User: The target is a bacterial DUF1904 domain-containing protein: MPHLRFRAVPLDTLQQLSGPLLVDLCELTGGKPEFVTMERVESCWIRNGEPEAGFPFVELHWFARPQEMQDAAARLITRHLKQLLGDQTYVVVQVIPMVKSAYYSNGEHY

The starting antibody Fv, with chains H: and L: each numbered sequentially, is: VH: QVQLVQSGAEVKKPGASVKVSCKASGYTFTSSYLNWMRQAPGQGLEWMGWITFFYGNKKYADKFQGRVTFTLDTSISTAYMELSRLRSDDTAVYYCAREHNYYGALAYWGQGTLVTVSS VL: DVVMTQSPLSLPVTLGQPASISCRSSQSLLSSISFNDFHWYLQKPGQSPQLLIYKVSKRDSGVPDRFSGSGSGTDFTLKISRVEAEDVGVYYCMQALQSPPTFGQGTKLEIK

This is the structural model for those sequences.
Amino acid sequence: MPHLRFRAVPLDTLQQLSGPLLVDLCELTGGKPEFVTMERVESCWIRNGEPEAGFPFVELHWFARPQEMQDAAARLITRHLKQLLGDQTYVVVQVIPMVKSAYYSNGEHY
Amino acid sequence: QVQLVQSGAEVKKPGASVKVSCKASGYTFTSSYLNWMRQAPGQGLEWMGWITFFYGNKKYADKFQGRVTFTLDTSISTAYMELSRLRSDDTAVYYCAREHNYYGALAYWGQGTLVTVSS
Amino acid sequence: DVVMTQSPLSLPVTLGQPASISCRSSQSLLSSISFNDFHWYLQKPGQSPQLLIYKVSKRDSGVPDRFSGSGSGTDFTLKISRVEAEDVGVYYCMQALQSPPTFGQGTKLEIK
Repeated sequence: MPHLRFRAVPLDTLQQLSGPLLVDLCELTGGKPEFVTMERVESCWIRNGEPEAGFPFVELHWFARPQEMQDAAARLITRHLKQLLGDQTYVVVQVIPMVKSAYYSNGEHY
Repeated sequence: QVQLVQSGAEVKKPGASVKVSCKASGYTFTSSYLNWMRQAPGQGLEWMGWITFFYGNKKYADKFQGRVTFTLDTSISTAYMELSRLRSDDTAVYYCAREHNYYGALAYWGQGTLVTVSS
Repeated sequence: DVVMTQSPLSLPVTLGQPASISCRSSQSLLSSISFNDFHWYLQKPGQSPQLLIYKVSKRDSGVPDRFSGSGSGTDFTLKISRVEAEDVGVYYCMQALQSPPTFGQGTKLEIK
């Protein structure tokens, strides 16, 4: 159940990338598109007590996968953002493994 | 199964242009790069640039800037490389190739297209 | 541009003997935030190049375990523990960390 949370990414950028990123993630994982979710998270970044512009920061929450697949997922997310925002864009992808018994949908866990 | 099938061999005169096609099958469009390389007879591999299918981003190697153009026809899953103002030292086999794991490792190669430039 | 220098350029080998190919980059391929994007290809006679080793040491699918890669930074090595007739061809190293990607000049492996 991959879930992606995007910070410091413009809404129109996310709208443009969400379709093709979904295709790439499903091709990589063999998963079904209806099990992938994405959201934009509003955030205020702080440096030295002052607001600052952030950089694209993406959380990928999913059930643990082999390291090679995790690396590929992080790279493909990064390439989507760089292709829309510019090659020089600093992008962070944080992968967060989920525990099946702690993931409930409609009151039932995996 | 990913396959890249290129157009057939061509013979051109100096000053002409050539357009090589690369048809992709066995995958959907992605953000991965489709790379173009060439190999002159008896020589090594030379990177020419890349294009992406979905966003249409392109990069040309400095050596070919101004002479090479990459285009797409997404309706038939085909990429094109056009090289203009051909010279005899452009005689080479031209390859398209795609990475697999987003590390720049070119896992899928076309069969190559021989372009011969002669008087 | 990062220059990739292979040695030897010609490598005659007796069947069943080991072989070793070196590749040196003009700049370190290490990054504080990325892996060594360094790969090996084999081009058999009359064929397109094929991926052999990626990320320095990982064998591509279907590549025999007699092939191994090692190295970091500027110095990389491909080893074949026991050369077979099907191993004949030209071996290329490649870096993909810095733009433009660049190839070594090739090492032609032949059976004596």

Reply: All the structures and binding outcomes discussed here are computed rather than measured.

User: Does H:N57H hurt the antibody's binding?

Reply: Yes, it hurts predicted binding badly. H:Asn57, in CDR-H2, rests against the target's Gln83. With histidine there, the antibody has no reliable modelled placement, so there are no new contacts to compare. The larger ring may fit poorly where the amide sits, but that is an inference. The starting sequence remains the working design.

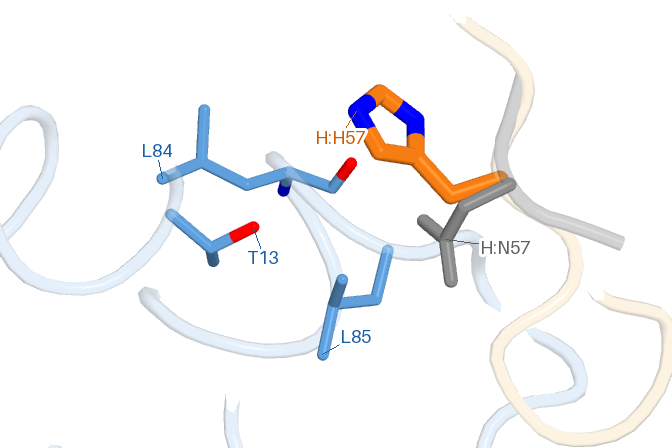
H:N57H near target Thr13, Leu84 and Leu85, with the old binder laid onto the new pose, the old side chain gray, the new one orange and target residues blue. In every panel, a dashed line is a polar contact in that particular model; a bond that most other predictions lack is treated as absent in the text.

User: What does L:D37N do to binding?

Reply: It greatly weakens predicted binding. L:Asp37, in CDR-L1, forms a salt bridge with target Arg75. Asparagine is nearly the same shape but neutral, and with it the binding arrangement becomes uncertain. This suggests that the negative charge matters here, and the aspartate stays.

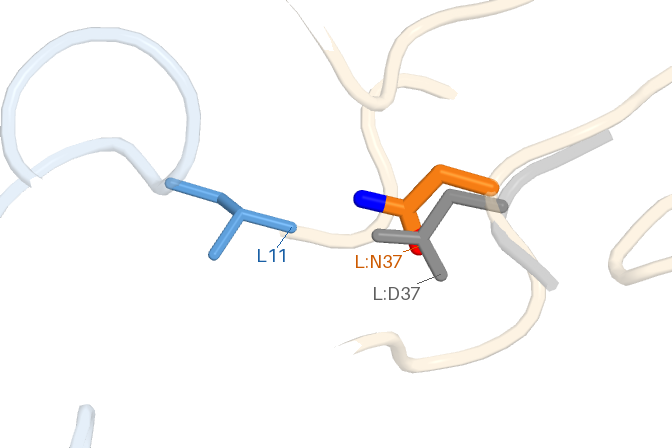
L:D37N near target Leu11, with the old binder superimposed on the new pose.

User: Consider H:Y55K. Does it raise, lower or preserve binding to the target?

Reply: It lowers predicted binding sharply. H:Tyr55, in CDR-H2, nestles among target Pro20, His80, Gln83 and Leu84, and hydrogen-bonds to His80. The lysine candidate cannot be placed on the target with confidence. A flexible, charged chain is probably a poor substitute for a broad ring on this partly nonpolar patch, and the swap is dropped.

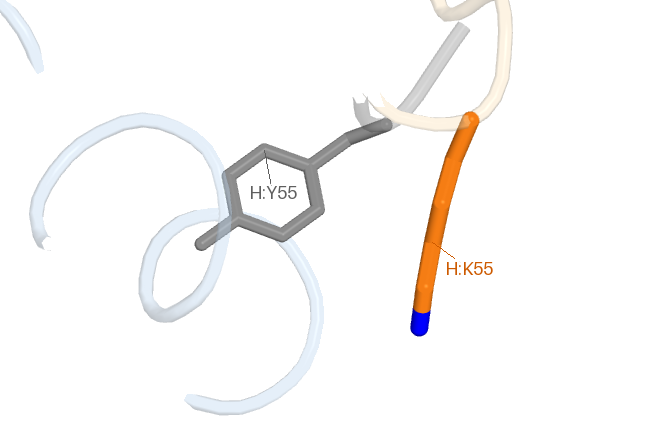
H:Y55K, with the old binder overlaid on the new pose.

User: Does H:G104F reduce the antibody's affinity for the target?

Reply: No, it raises the predicted affinity. H:Gly104, in CDR-H3, only grazes target Arg79, whereas phenylalanine lies against Ala72, Arg75, Leu76 and Arg79. The ring appears to fill vacant space along this helix, where alanine, leucine and the arginine stems offer nonpolar surface.

Its neighbours adjust too. H:Asn101 moves its hydrogen bond from target Glu68 to Glu27. H:Tyr102 gives up its contact with target Leu76 and its backbone hydrogen bond to Arg79, and settles against Leu28 and Glu68. This candidate becomes the working design.

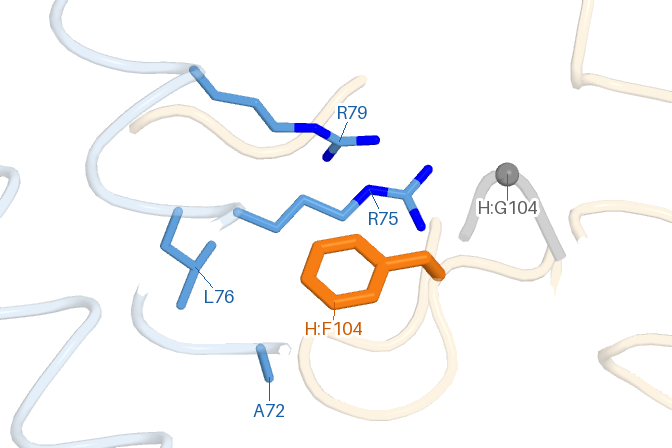
H:G104F with target Ala72, Arg75, Leu76 and Arg79, the old binder laid onto the new pose.

User: Is the H:S31D candidate worth pursuing for binding?

Reply: No, it is predicted to bind far worse. H:Ser31, in CDR-H1, hydrogen-bonds to target Asp24 and His80, and through its backbone to Gln83. Aspartate loses these bonds and only brushes Asp24 and His80, while H:Thr52 comes away from target Gln83. The site seems to suit a small hydroxyl side chain, and repulsion from Asp24 may add to the cost. Serine stays.

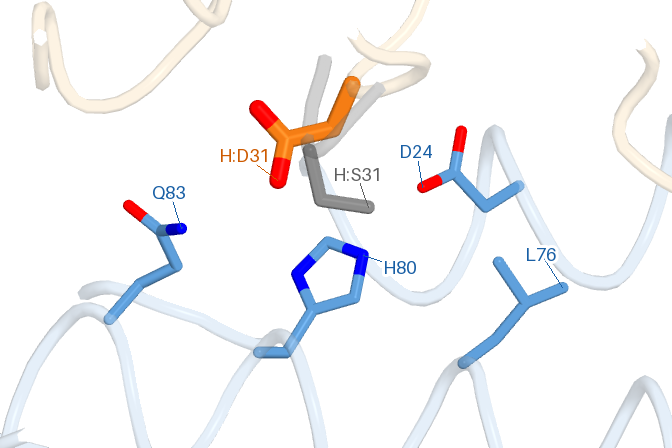
H:S31D with target Asp24, Leu76, His80 and Gln83.

User: Briefly: H:Y33E and binding?

Reply: It impairs predicted binding. H:Tyr33, in CDR-H1, leans on target Arg79, and glutamate replaces that packing with a salt bridge. Nearby, H:Phe29 reaches target Glu27, and H:Thr30 gains hydrogen bonds to Pro20 and Asp24. However, H:Ser31 loses its hydrogen bond to target His80, and both H:Arg98 and H:Asn101 lose their polar links to Glu27. An aromatic face may serve this arginine better than another charge does. The working design keeps tyrosine.

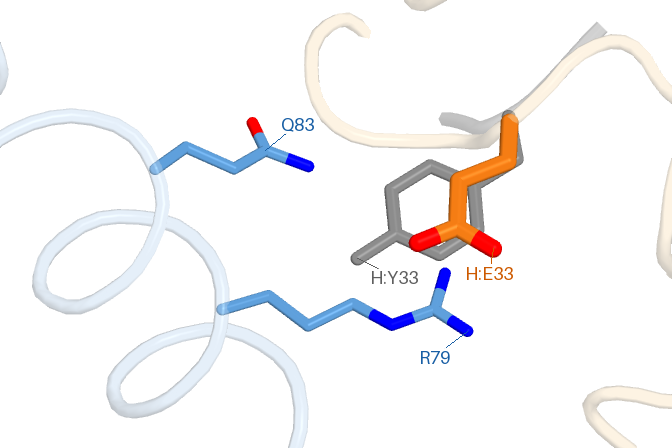
H:Y33E with target Arg79 and Gln83.

User: Does L:K58E hurt binding?

Reply: No, predicted binding is essentially unchanged. L:Lys58, in CDR-L2, forms a salt bridge with target Glu68, and the swap puts two negative charges close together instead. The bridge from H:Arg98 to target Glu27 also disappears. These contacts do not explain why the reversal is tolerated. With no clear gain, it is not carried forward.

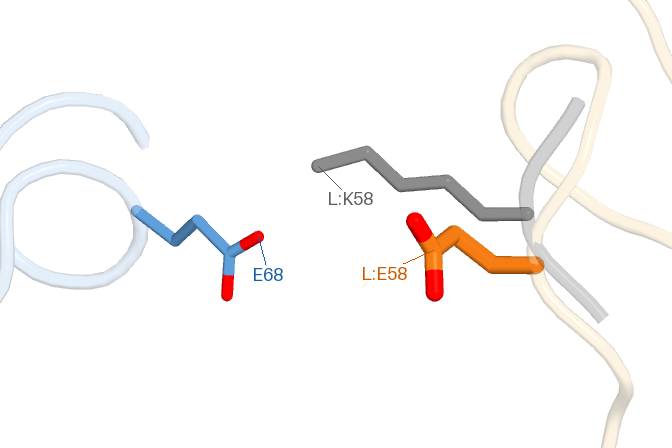
L:K58E with target Glu68.

User: What does H:T30Y + H:Y55N do to binding?

Reply: It weakens modelled binding. In CDR-H1, H:Thr30 hydrogen-bonds to target Asp24; tyrosine there bonds to Asp24 through its backbone and lies against Pro20 and Val23. H:Tyr55 covers target Leu17, Pro20, His80, Gln83 and Leu84, but asparagine hardly reaches Gln83 and Leu84 and loses the hydrogen bond to His80.

H:Ser31 also loses its bonds to target His80 and Gln83, while other nearby contacts come and go. Removing the H:Tyr55 ring is a plausible cause, in keeping with H:Y55K, though this candidate cannot separate the two swaps. Neither is kept.

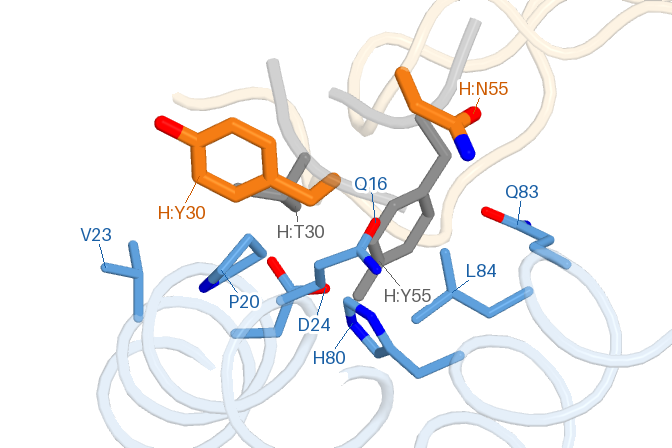
H:T30Y + H:Y55N with target Pro20, Val23, Asp24, His80, Gln83 and Leu84.

User: Consider H:Y33L. Does it raise, lower or preserve binding?

Reply: It lowers predicted binding. Leucine still touches target Arg79, as H:Tyr33 does, although the salt bridge between H:Arg98 and target Glu27 is lost. That bridge also vanishes with L:K58E at no evident cost, so the contacts explain little. Since both glutamate and leucine fall short, the flat ring may be a particularly good partner for arginine's flat, charged group. Tyrosine stays.

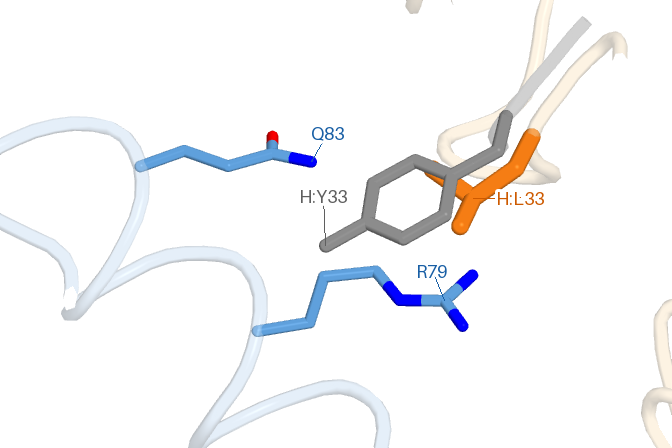
H:Y33L with target Arg79 and Gln83.

User: Does H:F29Y + H:N101I reduce affinity for the target?

Reply: No, the pair raises the computed affinity. H:Phe29, in CDR-H1, has no consistent contact with the target, whereas tyrosine meets Asp24 and Leu76 and hydrogen-bonds to Arg79. In CDR-H3, isoleucine trades the hydrogen bond between H:Asn101 and target Glu27 for packing against Asp24, Glu27, Leu28 and Leu76.

H:Thr28 gains a hydrogen bond to target Glu27 as H:Arg98 loses its salt bridge there, and H:Thr30 adds bonds to Pro20 and Asp24. Covering the target's leucines and extending the hydrogen bonding may both help, but neither swap can take the credit alone. Both enter the working design.

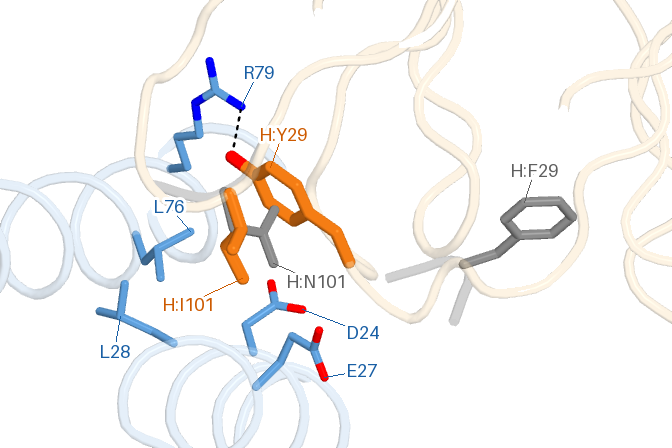
H:F29Y + H:N101I with target Asp24, Glu27, Leu28, Leu76 and Arg79.

User: Is the L:K58Y candidate worth pursuing?

Reply: Not for binding, which is predicted to stay about the same. Tyrosine only skims target Glu68, where L:Lys58 makes a salt bridge, and the framework residue L:Tyr54 loses its hydrogen bond to that glutamate. H:Thr28 shifts from hydrogen bonding to simple contact with target Glu27. Together with L:K58E, this suggests that the lysine's bridge contributes little. The working design is unchanged.

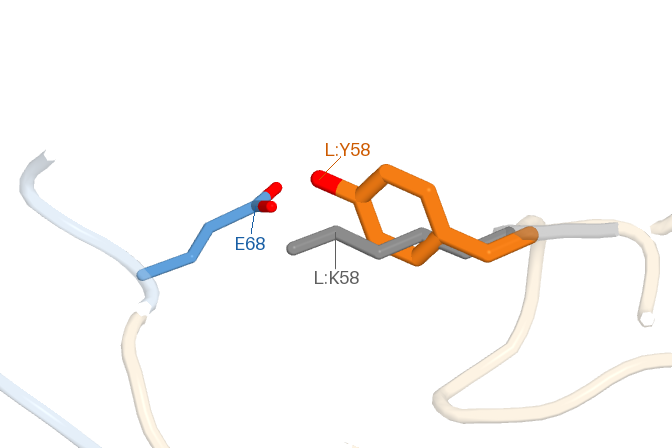
L:K58Y with target Glu68.

User: Briefly: H:Y102L and binding?

Reply: It improves predicted binding. H:Tyr102, in CDR-H3, sits against target Leu28, Glu68 and Met69 and hydrogen-bonds to the Met69 backbone. Leucine keeps the same neighbours without that bond, so the contacts alone do not account for the gain. A smaller aliphatic side chain may simply fit more comfortably beside leucine and methionine. The swap joins the working design.

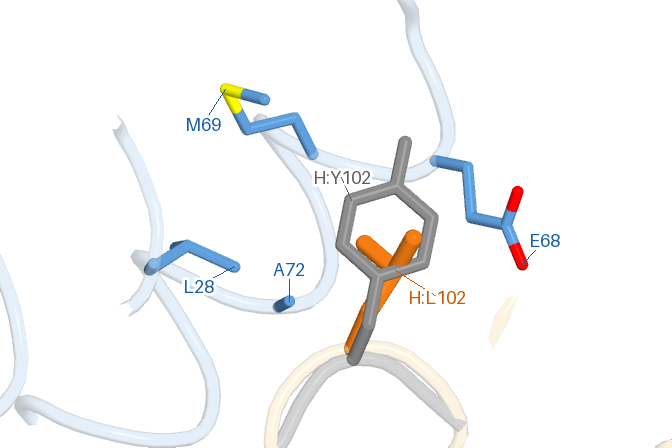
H:Y102L with target Leu28, Glu68, Met69 and Ala72.

User: Does H:I101L + L:S34G hurt binding?

Reply: Yes, it hurts modelled binding. Leucine retains the contacts of H:Ile101 with target Asp24, Glu27 and Leu76 but misses Leu28. In CDR-L1, L:Ser34 touches target Asp71, while glycine makes no lasting contact. H:Tyr29 also loses its hold on target Asp24, Leu76 and Arg79. Isoleucine's branching may help seat that tyrosine, but the missing serine could matter as well. Both swaps are set aside.

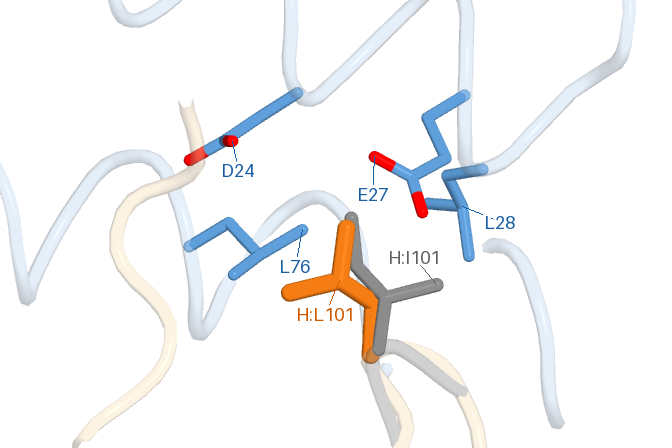
H:I101L with target Asp24, Glu27, Leu28 and Leu76.

User: What does H:S31T do to binding?

Reply: It weakens predicted binding. H:Ser31 hydrogen-bonds to target Asp24, His80 and Gln83 through its side chain or backbone, whereas threonine is left with a glancing contact to Asp24. Threonine still has a hydroxyl, so its extra methyl group may be the obstacle. A tight site would also fit the result with aspartate. Serine is retained.

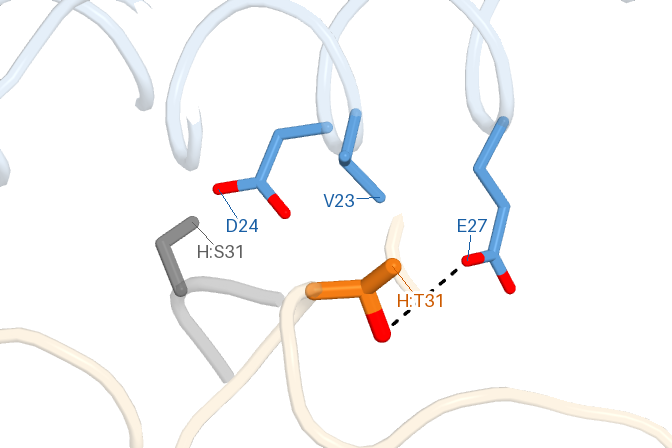
H:S31T near target Val23, Asp24 and Glu27, with the old binder superimposed on the new pose.

User: Which design ranks best overall?

Reply: The one carrying H:F29Y + H:N101I + H:Y102L + H:G104F. It is predicted to bind far better than the start, and its interface is modelled with confidence. Its sequence is: VH: QVQLVQSGAEVKKPGASVKVSCKASGYTYTSSYLNWMRQAPGQGLEWMGWITFFYGNKKYADKFQGRVTFTLDTSISTAYMELSRLRSDDTAVYYCAREHILYFALAYWGQGTLVTVSS VL: DVVMTQSPLSLPVTLGQPASISCRSSQSLLSSISFNDFHWYLQKPGQSPQLLIYKVSKRDSGVPDRFSGSGSGTDFTLKISRVEAEDVGVYYCMQALQSPPTFGQGTKLEIK

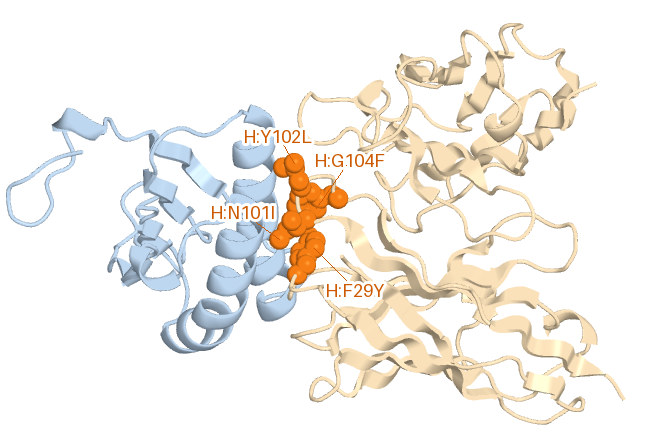
The whole final complex, with the target pale blue, the binder pale orange and the side chains that differ from the start as orange spheres.

User: What does this target want from a binder?

Reply: The predictions favor nonpolar CDR-H3 side chains over the target's helical patch of Leu28, Met69, Ala72 and Leu76, supplied by H:Phe104, H:Leu102 and H:Ile101. The isoleucine's benefit is seen only together with H:Tyr29, which hydrogen-bonds to target Arg79.

Around that patch, they favor aromatic rings at H:Tyr33, against target Arg79, and at H:Tyr55, among Pro20, His80, Gln83 and Leu84. The preferred polar partners are small H:Ser31 beside target Asp24 and His80, the amide of H:Asn57 beside Gln83, and negatively charged L:Asp37 opposite Arg75. L:Lys58 is more forgiving, tolerating glutamate or tyrosine.

They disfavor enlarging H:Ser31 or H:Asn57, neutralizing L:Asp37, removing the ring of H:Tyr33 or H:Tyr55, and the combination H:I101L + L:S34G. In these models, a side chain whose shape fits the surface can be worth more than one that adds a salt bridge or hydrogen bond.